# Reshaping a nanobody against a RelE/ParE family toxin

The target was a bacterial RelE/ParE family toxin from a type II toxin-antitoxin system.

Target sequence: MVQVHISRPAEADLEHIFAVSLERWGEDGRARYLALVKAAFHAIASDPKGPTTRDRSALLAGTRSLHLRHVPGDHRVRDPVHVIFYRAGRASVEIVRVLHERMDPGDHLPRPSSRRRARRR

Starting nanobody: EVQLVESGGGLVQPGRSLTLSCAASGFKLFLTTVGWYRQAPGKQRELVAAISGGKATYADSVKGRFTISRDNAKNSIYLQMNSLRPEDTALYYCAAENILIDQTYWGQGTQVTVSS

Co-folded model of the target and the binder:
């Protein structure tokens, strides 16, 4: 398994998701959703390009996604609605965002910029 | 950059109190199990107190005297130490373990010395 790193934007996404889960479904529902997300991170780390993942390079180079509905096993979560966006390297995976399925990911993913690349020169 | 920074240590007389603080930056404490550890000279590091799933646990040697707390809005962890004893003298570290990935962060430590 490769090492998993959670970006700061993804941490904020998760904080919001778990706060909403607690409000809507109580502690037991929040715990089940947290376990589902943990299982999803494990699945990504075990096989970053597995058959349940989707290539998102058109949005941002090297980016893939995994919808929580496709995480294997019985997690007792009815109709999960979030999509994990990540980048896979040789030794690590970075969780970039965790977005609701109705959100437009093009509006929420980091965008490469020619000005940013020029500044790094 | 991920950091945990402890503060509040010092020299105090037996029976007095101290409050240790630990400020987290670069990550959200909400997604972690948090704790305080200590290491006295010539001894192994030991758990003092931890919060996991909203439940606090304590080493037997500090129960009733020490209280751990967290403030997620300030991204900080605290240790209230009452009725301090010379055997509480140690370097105190805070730690945060991510609940979703295998990642633990450690502070640099703050010295507590309890002496007459």
């Amino acid at each position: 398994m490769v090492q998993v790193h959670i970006s700061r934007p993804a941490e904020a996404d998760l904080e919001h998701i778990f706060a909403v889960s607690l409000e809507r479904w109580g502690e037991d529902g929040r715990a089940r959703y947290l376990a589902l997300v943990k299982a999803a991170f494990h699945a990504i780390a075990s096989d970053p390009k597995g058959p349940t993942t989707r290539d998102r390079s058109a949005l941002l180079a090297g980016t893939r996604s995994l919808h929580l509905r496709h995480v294997p096993g019985d997690h007792r979560v009815r109709d999960p609605v979030h999509v994990i966006f990540y980048r896979a390297g040789r030794a690590s995976v970075e969780i970039v965002r965790v977005l609701h399925e109705r959100m437009d990911p093009g509006d929420h993913l980091p965008r490469p910029s020619s000005r940013r690349r020029a500044r790094r020169r | 950059e991920v950091q945990l920074v402890e503060s509040g240590g010092g020299l105090v007389q037996p029976g007095r109190s101290l409050t240790l603080s630990c400020a987290a930056s670069g990550f959200k404490l909400f997604l972690t199990t948090v704790g305080w550890y200590r290491q006295a000279p010539g001894k192994q590091r030991e758990l003092v107190a931890a919060i996991s799933g909203g439940k606090a646990t304590y080493a037997d040697s500090v129960k009733g005297r020490f209280t751990i707390s967290r403030d997620n809005a300030k991204n900080s962890i605290y240790l209230q130490m009452n009725s301090l004893r010379p055997e509480d003298t140690a370097l105190y570290y805070c730690a945060a373990e991510n609940i979703l990935i295998d990642q633990t962060y450690w502070g640099q430590g703050t010295q507590v010395t309890v002496s007459s």

The site spanned helices and a strand, mixing hydrophobic toxin residues (Val4, Ile6, Leu14, Phe18, Leu34, Val37, Phe41) with charged ones (Glu11, Glu15, Glu27, Arg30, Lys38). The nanobody met it with its CDR1 and CDR3 loops. Numbering is sequential along each chain and follows no antibody scheme.

Each step made substitutions in the top nanobody so far, the running best. All structures and binding outcomes here were predicted by a model, not measured.

Step 1. K28R+N98H changed Lys28 in CDR1, which formed a salt bridge with toxin Glu15 and a backbone hydrogen bond to Glu11, and Asn98 in CDR3, which grazed toxin Ile6. The variant was expected to be a stronger binder and became the running best. Arg28 kept the salt bridge and His98 stayed marginal, so the contacts did not explain the gain.

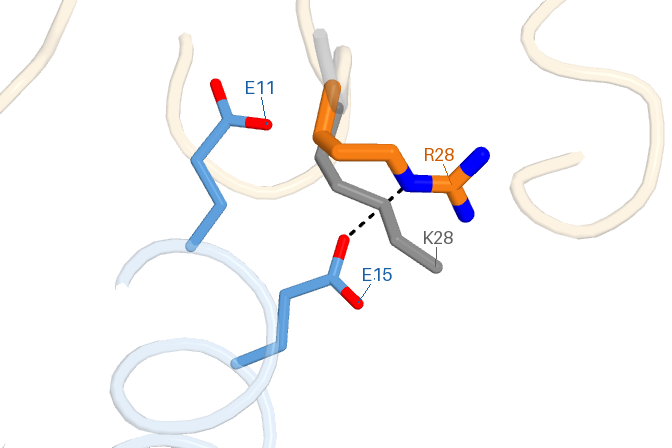
K28R beside toxin Glu11 and Glu15, with the old side chain gray, the new one orange and target residues blue. These views use one predicted model apiece and draw its polar contacts as dashes; the text follows the consensus of the predictions, so the two can differ.

Step 2. G26L+F30Y+I99Y+L100I altered both loops. Gly26 had no steady contact, Phe30 lay against toxin Glu15, Ile99 met toxin Leu34, and Leu100 sat among toxin Leu14, Phe18, Leu34, Val37, Lys38 and Phe41. A much weaker binder was predicted, with no reliable pose. Disturbing the well-surrounded Leu100 was a plausible cause, though any of the substitutions could have contributed.

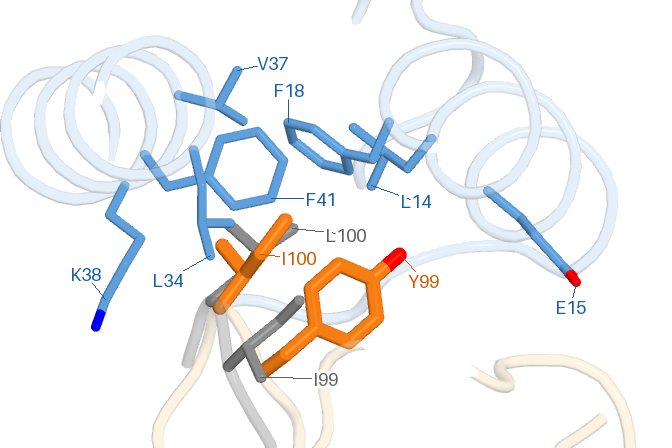
L100I and I99Y with toxin Leu14, Glu15, Phe18, Leu34, Val37, Lys38 and Phe41.

Step 3. L31G+L100I replaced CDR1's Leu31, which rested on toxin Glu11, Leu14, Glu15 and Phe18, and Leu100 in its hydrophobic pocket. This design was expected to be a far weaker binder and could not be placed with confidence. Isoleucine branches closer to the backbone than leucine and may have fitted poorly, but glycine could also have loosened CDR1.

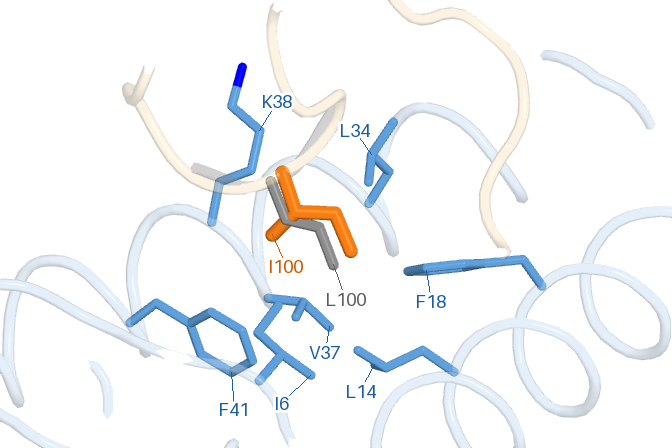
L100I with toxin Ile6, Leu14, Phe18, Leu34, Val37, Lys38 and Phe41.

Step 4. G26M+H98I+L100Y+I101G changed the noncontacting Gly26, His98 near toxin Ile6, Leu100 in the pocket and Ile101 against toxin Val4. The prediction was a much weaker binder, without a dependable pose. Tyrosine may have crowded the pocket, while glycine removed a side chain that had covered the toxin's strand.

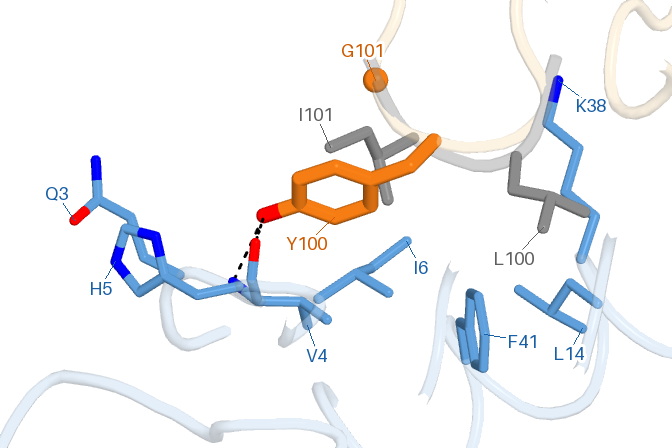
L100Y and I101G with toxin Gln3, Val4, His5, Ile6, Leu14, Lys38 and Phe41.

Step 5. F27R+L100R put arginines in place of CDR1's Phe27, which brushed toxin Glu11, and the pocket residue Leu100. The pair was expected to make a far weaker binder, and no trustworthy pose emerged. Burying a charge among hydrophobic side chains is costly, which suggested one cause, although F27R may have shared the blame.

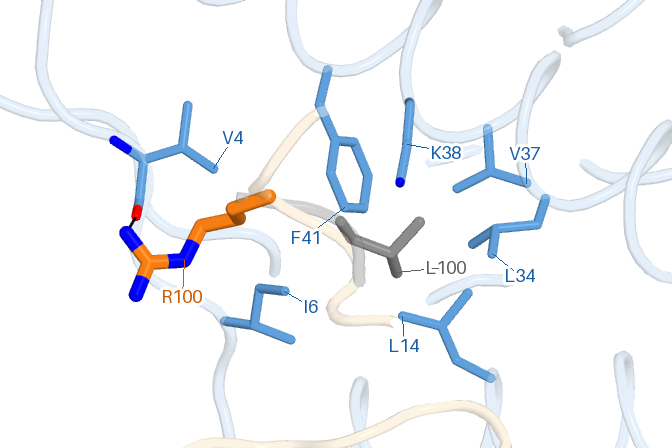
L100R with toxin Val4, Ile6, Leu14, Leu34, Val37, Lys38 and Phe41.

Step 6. F30L exchanged the ring of Phe30, which leaned on toxin Glu15, for a smaller aliphatic group. Predicted binding was about the same, and the running best stayed. Leu30 also met Glu15, suggesting that this contact did not require a ring.

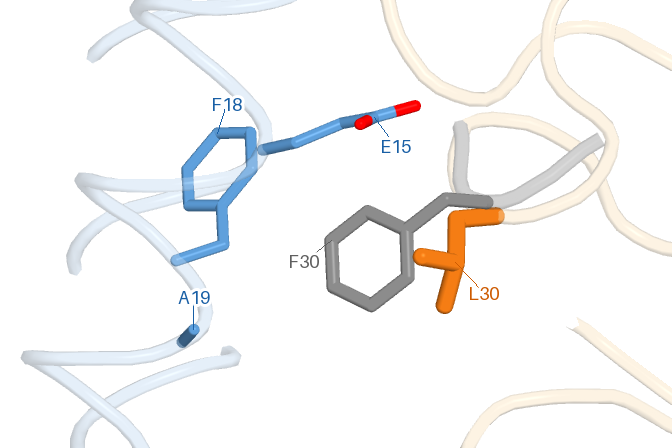
F30L with toxin Glu15, Phe18 and Ala19.

Step 7. Q103K added a positive charge in CDR3, where Gln103 skimmed toxin Gln3. The variant was expected to be neither a stronger nor a weaker binder and was set aside. Lys103 found no lasting partner, so the position probably lay too far out to matter much.

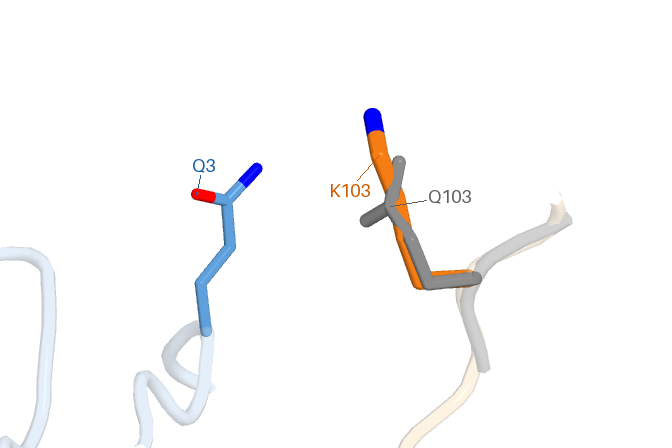
Q103K with toxin Gln3.

Step 8. L31V shortened Leu31, which touched toxin Glu11, Leu14, Glu15 and Phe18. A weaker binder was expected. Val31 made no steady contact, and the interface shifted: binder Phe30 traded toxin Glu15 for Leu14, binder Leu29 reached Glu15, and binder Leu100 lost Leu14. Binder Asp102 gained a salt bridge with toxin Lys38, but the new contacts apparently did not compensate.

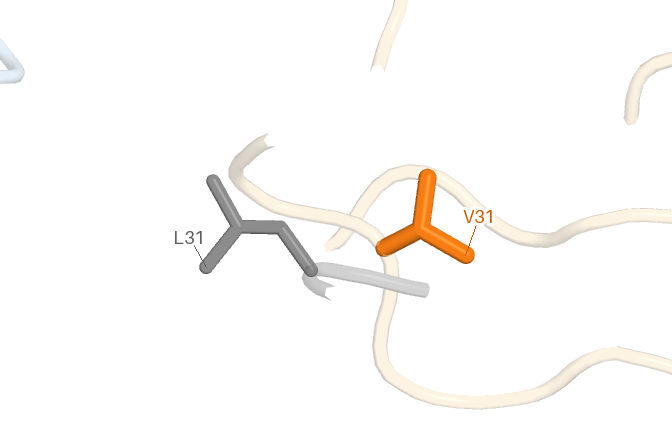
L31V, with the old binder laid onto the new pose and no toxin residue close enough to draw.

Step 9. L100Q placed a polar side chain of similar size where Leu100 filled the pocket around toxin Leu34, Val37 and Phe41. This alone was predicted to give a much weaker binder, with no reliable pose. It isolated the importance of position 100, probably because an amide gives up water on burial and finds few hydrogen-bond partners there.

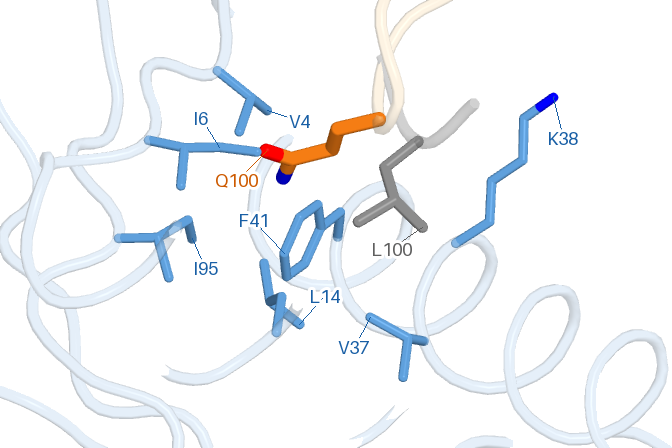
L100Q, laid onto the earlier design's pose, with toxin Val4, Ile6, Leu14, Val37, Lys38, Phe41 and Ile95.

Step 10. F30K introduced lysine where Phe30 rested on toxin Glu15. Expected binding hardly changed, so phenylalanine stayed. Lys30 lay against Glu15 without a salt bridge, and binder Ile101 picked up toxin Phe41. A nearby opposite charge evidently offered no automatic benefit.

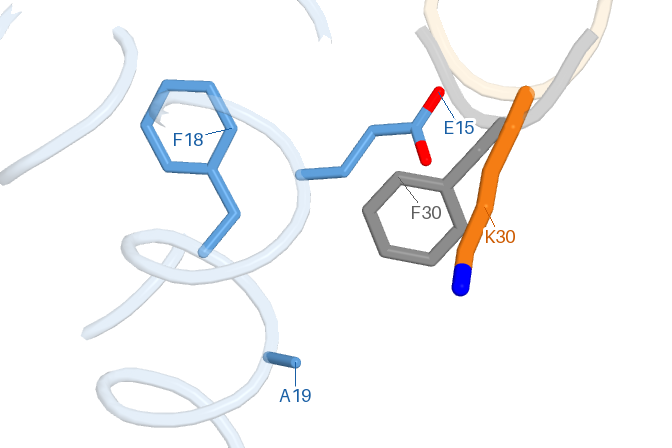
F30K with toxin Glu15, Phe18 and Ala19.

Step 11. I99L moved the branch point of Ile99, the CDR3 residue against toxin Leu34. The result was expected to be a stronger binder and became the running best. Leu99 had the same partner, so the gain may have come from a closer fit or a more relaxed loop.

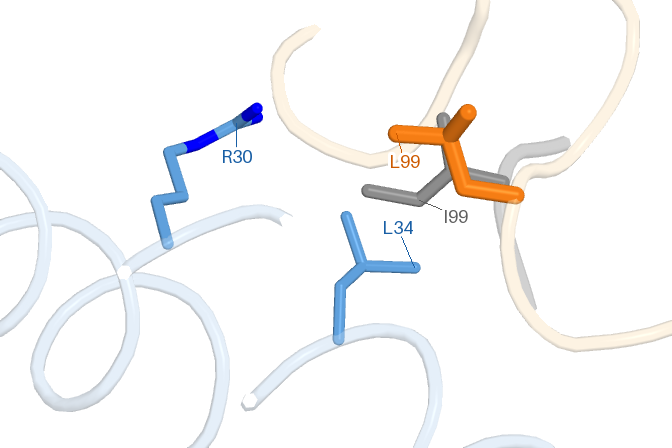
I99L with toxin Arg30 and Leu34.

Step 12. L31A trimmed Leu31, then touching toxin Glu11, Leu14 and Phe18, to a methyl group. A stronger binder was predicted, and the substitution was carried forward. Ala31 only grazed toxin Arg30. Binder Phe30 gained toxin Leu14 as binder Leu100 lost it, and binder Arg28 lost its packing against toxin Glu15. Alanine may have let CDR1 settle in a way that branched valine could not. Phe30 had also reached Leu14 in step 8, however, so that contact alone did not explain the gain.

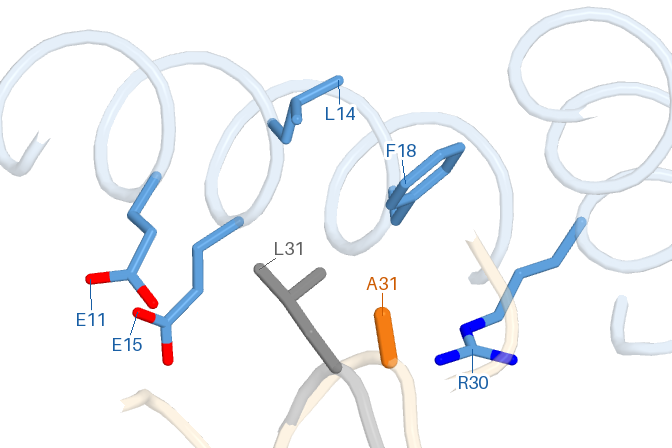
L31A with toxin Glu11, Leu14, Glu15, Phe18 and Arg30.

Step 13. R28K+A31L+T32S+L99I restored three starting residues and changed Thr32, which had no steady contact. Arg28 had held toxin Glu11 and Glu15, Ala31 had brushed toxin Arg30, and Leu99 had met toxin Leu34. The variant was expected to be a far weaker binder. Lys28 and Ile99 kept the same partners, Leu31 regained toxin Glu11 and Phe18, and Ser32 stayed out of contact. The loss probably reflected undoing earlier gains together, with fit mattering more than the identity of the neighbors.

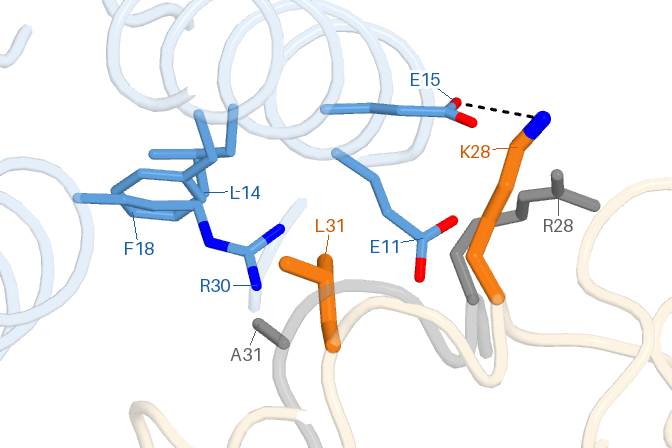
R28K and A31L with toxin Glu11, Leu14, Glu15, Phe18 and Arg30.

Step 14. T32S+K55S+A56I+E97L changed Thr32 in CDR1, Lys55 and Ala56 in CDR2, and Glu97 in CDR3, none in steady contact with the toxin. Expected to be a stronger binder, this became the running best. The new residues made no steady contact either, but binder Asp102 formed a salt bridge with toxin Lys38. An indirect effect on loop shape or charge seemed likely, and no single substitution could be credited.

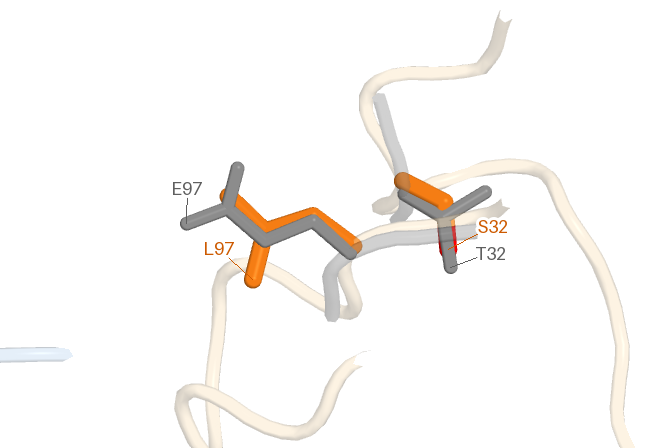
T32S and E97L, with no toxin residue close enough to draw.

Step 15. F30R+G53R+L100V+I101R involved all three loops. By then Phe30 lay against toxin Glu11, Leu14, Glu15 and Phe18, with a backbone hydrogen bond to toxin Arg30. Gly53 skimmed toxin Glu27, Leu100 filled the pocket, and Ile101 covered toxin Val4 and Ile6. The model predicted a much weaker binder and gave no dependable pose. Valine may have underfilled the pocket, while arginines brought charge to hydrophobic surfaces.

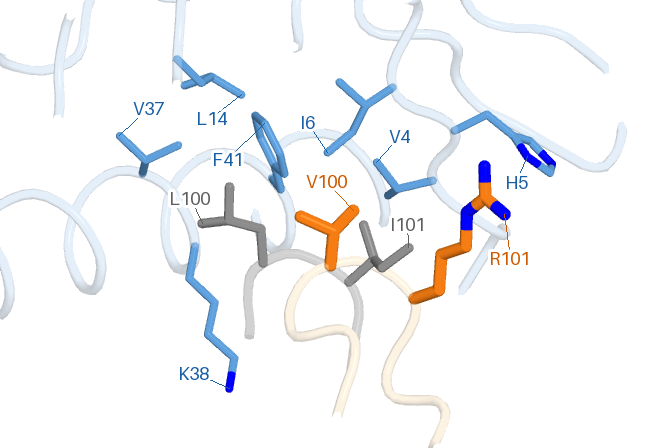
L100V and I101R, laid onto the earlier design's pose, with toxin Val4, His5, Ile6, Leu14, Val37, Lys38 and Phe41.

Step 16. F27L+R28P+H98F+L100G replaced Phe27 and His98, which lightly touched toxin Glu11 and Ile6 respectively, along with Arg28 on the toxin's glutamates and Leu100 in the pocket. A far weaker binder was expected, and its placement was uncertain. Glycine presumably left the pocket empty, and proline could supply neither arginine's charge nor a backbone NH.

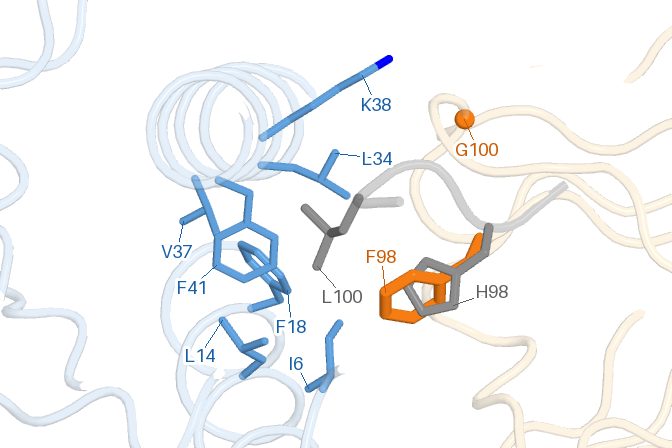
L100G and H98F, laid onto the earlier design's pose, with toxin Ile6, Leu14, Phe18, Leu34, Val37, Lys38 and Phe41.

Step 17. F27K put a positive charge at Phe27, which just reached toxin Glu11. The variant was expected to be a much weaker binder. Lys27 formed a salt bridge with Glu11, but binder Arg28 lost its hydrogen bond and packing there, and binder Phe30 lost that glutamate too. The new pairing seemed to displace better interactions, and the ring may also have supported CDR1.

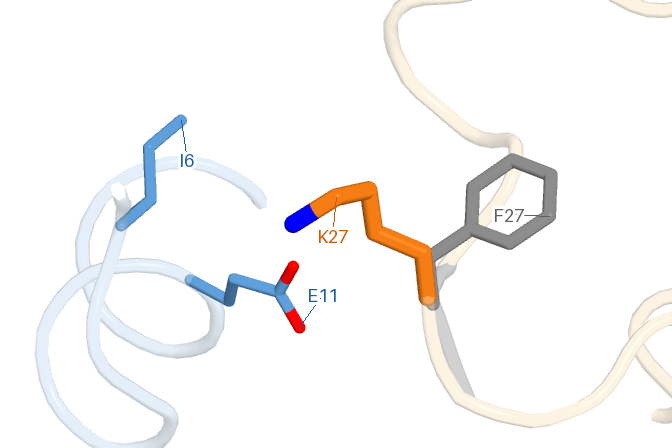
F27K with toxin Ile6 and Glu11.

The overall best design came from step 14 and carried K28R+L31A+T32S+K55S+A56I+E97L+N98H+I99L. It was expected to be a far stronger binder than the starting nanobody, and its interface was modelled with confidence.

Final nanobody: EVQLVESGGGLVQPGRSLTLSCAASGFRLFASTVGWYRQAPGKQRELVAAISGGSITYADSVKGRFTISRDNAKNSIYLQMNSLRPEDTALYYCAALHLLIDQTYWGQGTQVTVSS

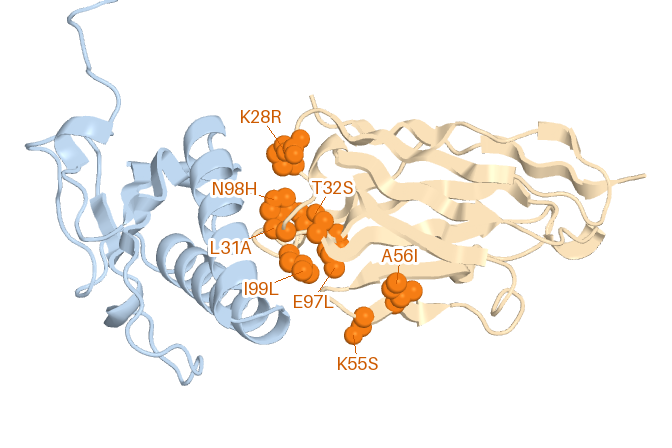
The final complex, with the toxin pale blue, the nanobody pale orange and side chains that differ from the start as orange spheres.

Against this toxin, the predictions favored a hydrophobic CDR3 built around Leu100, seated among toxin Ile6, Leu34, Val37, Lys38 and Phe41. Beside it, leucine was preferred to isoleucine at binder position 99, Ile101 covered toxin Val4 and Ile6, and Asp102 paired with toxin Lys38. In CDR1, the favored arrangement had Arg28 on toxin Glu11 and Glu15, a small alanine at 31, and Phe30 spread along the same helix. Leucine and lysine were tolerated at position 30, but were tried only before its contacts broadened.

The predictions argued against valine at binder position 31, against trading Phe27 for a positive charge, and above all against disturbing Leu100. Every design that replaced it was expected to be a much weaker binder, although only glutamine was tested alone.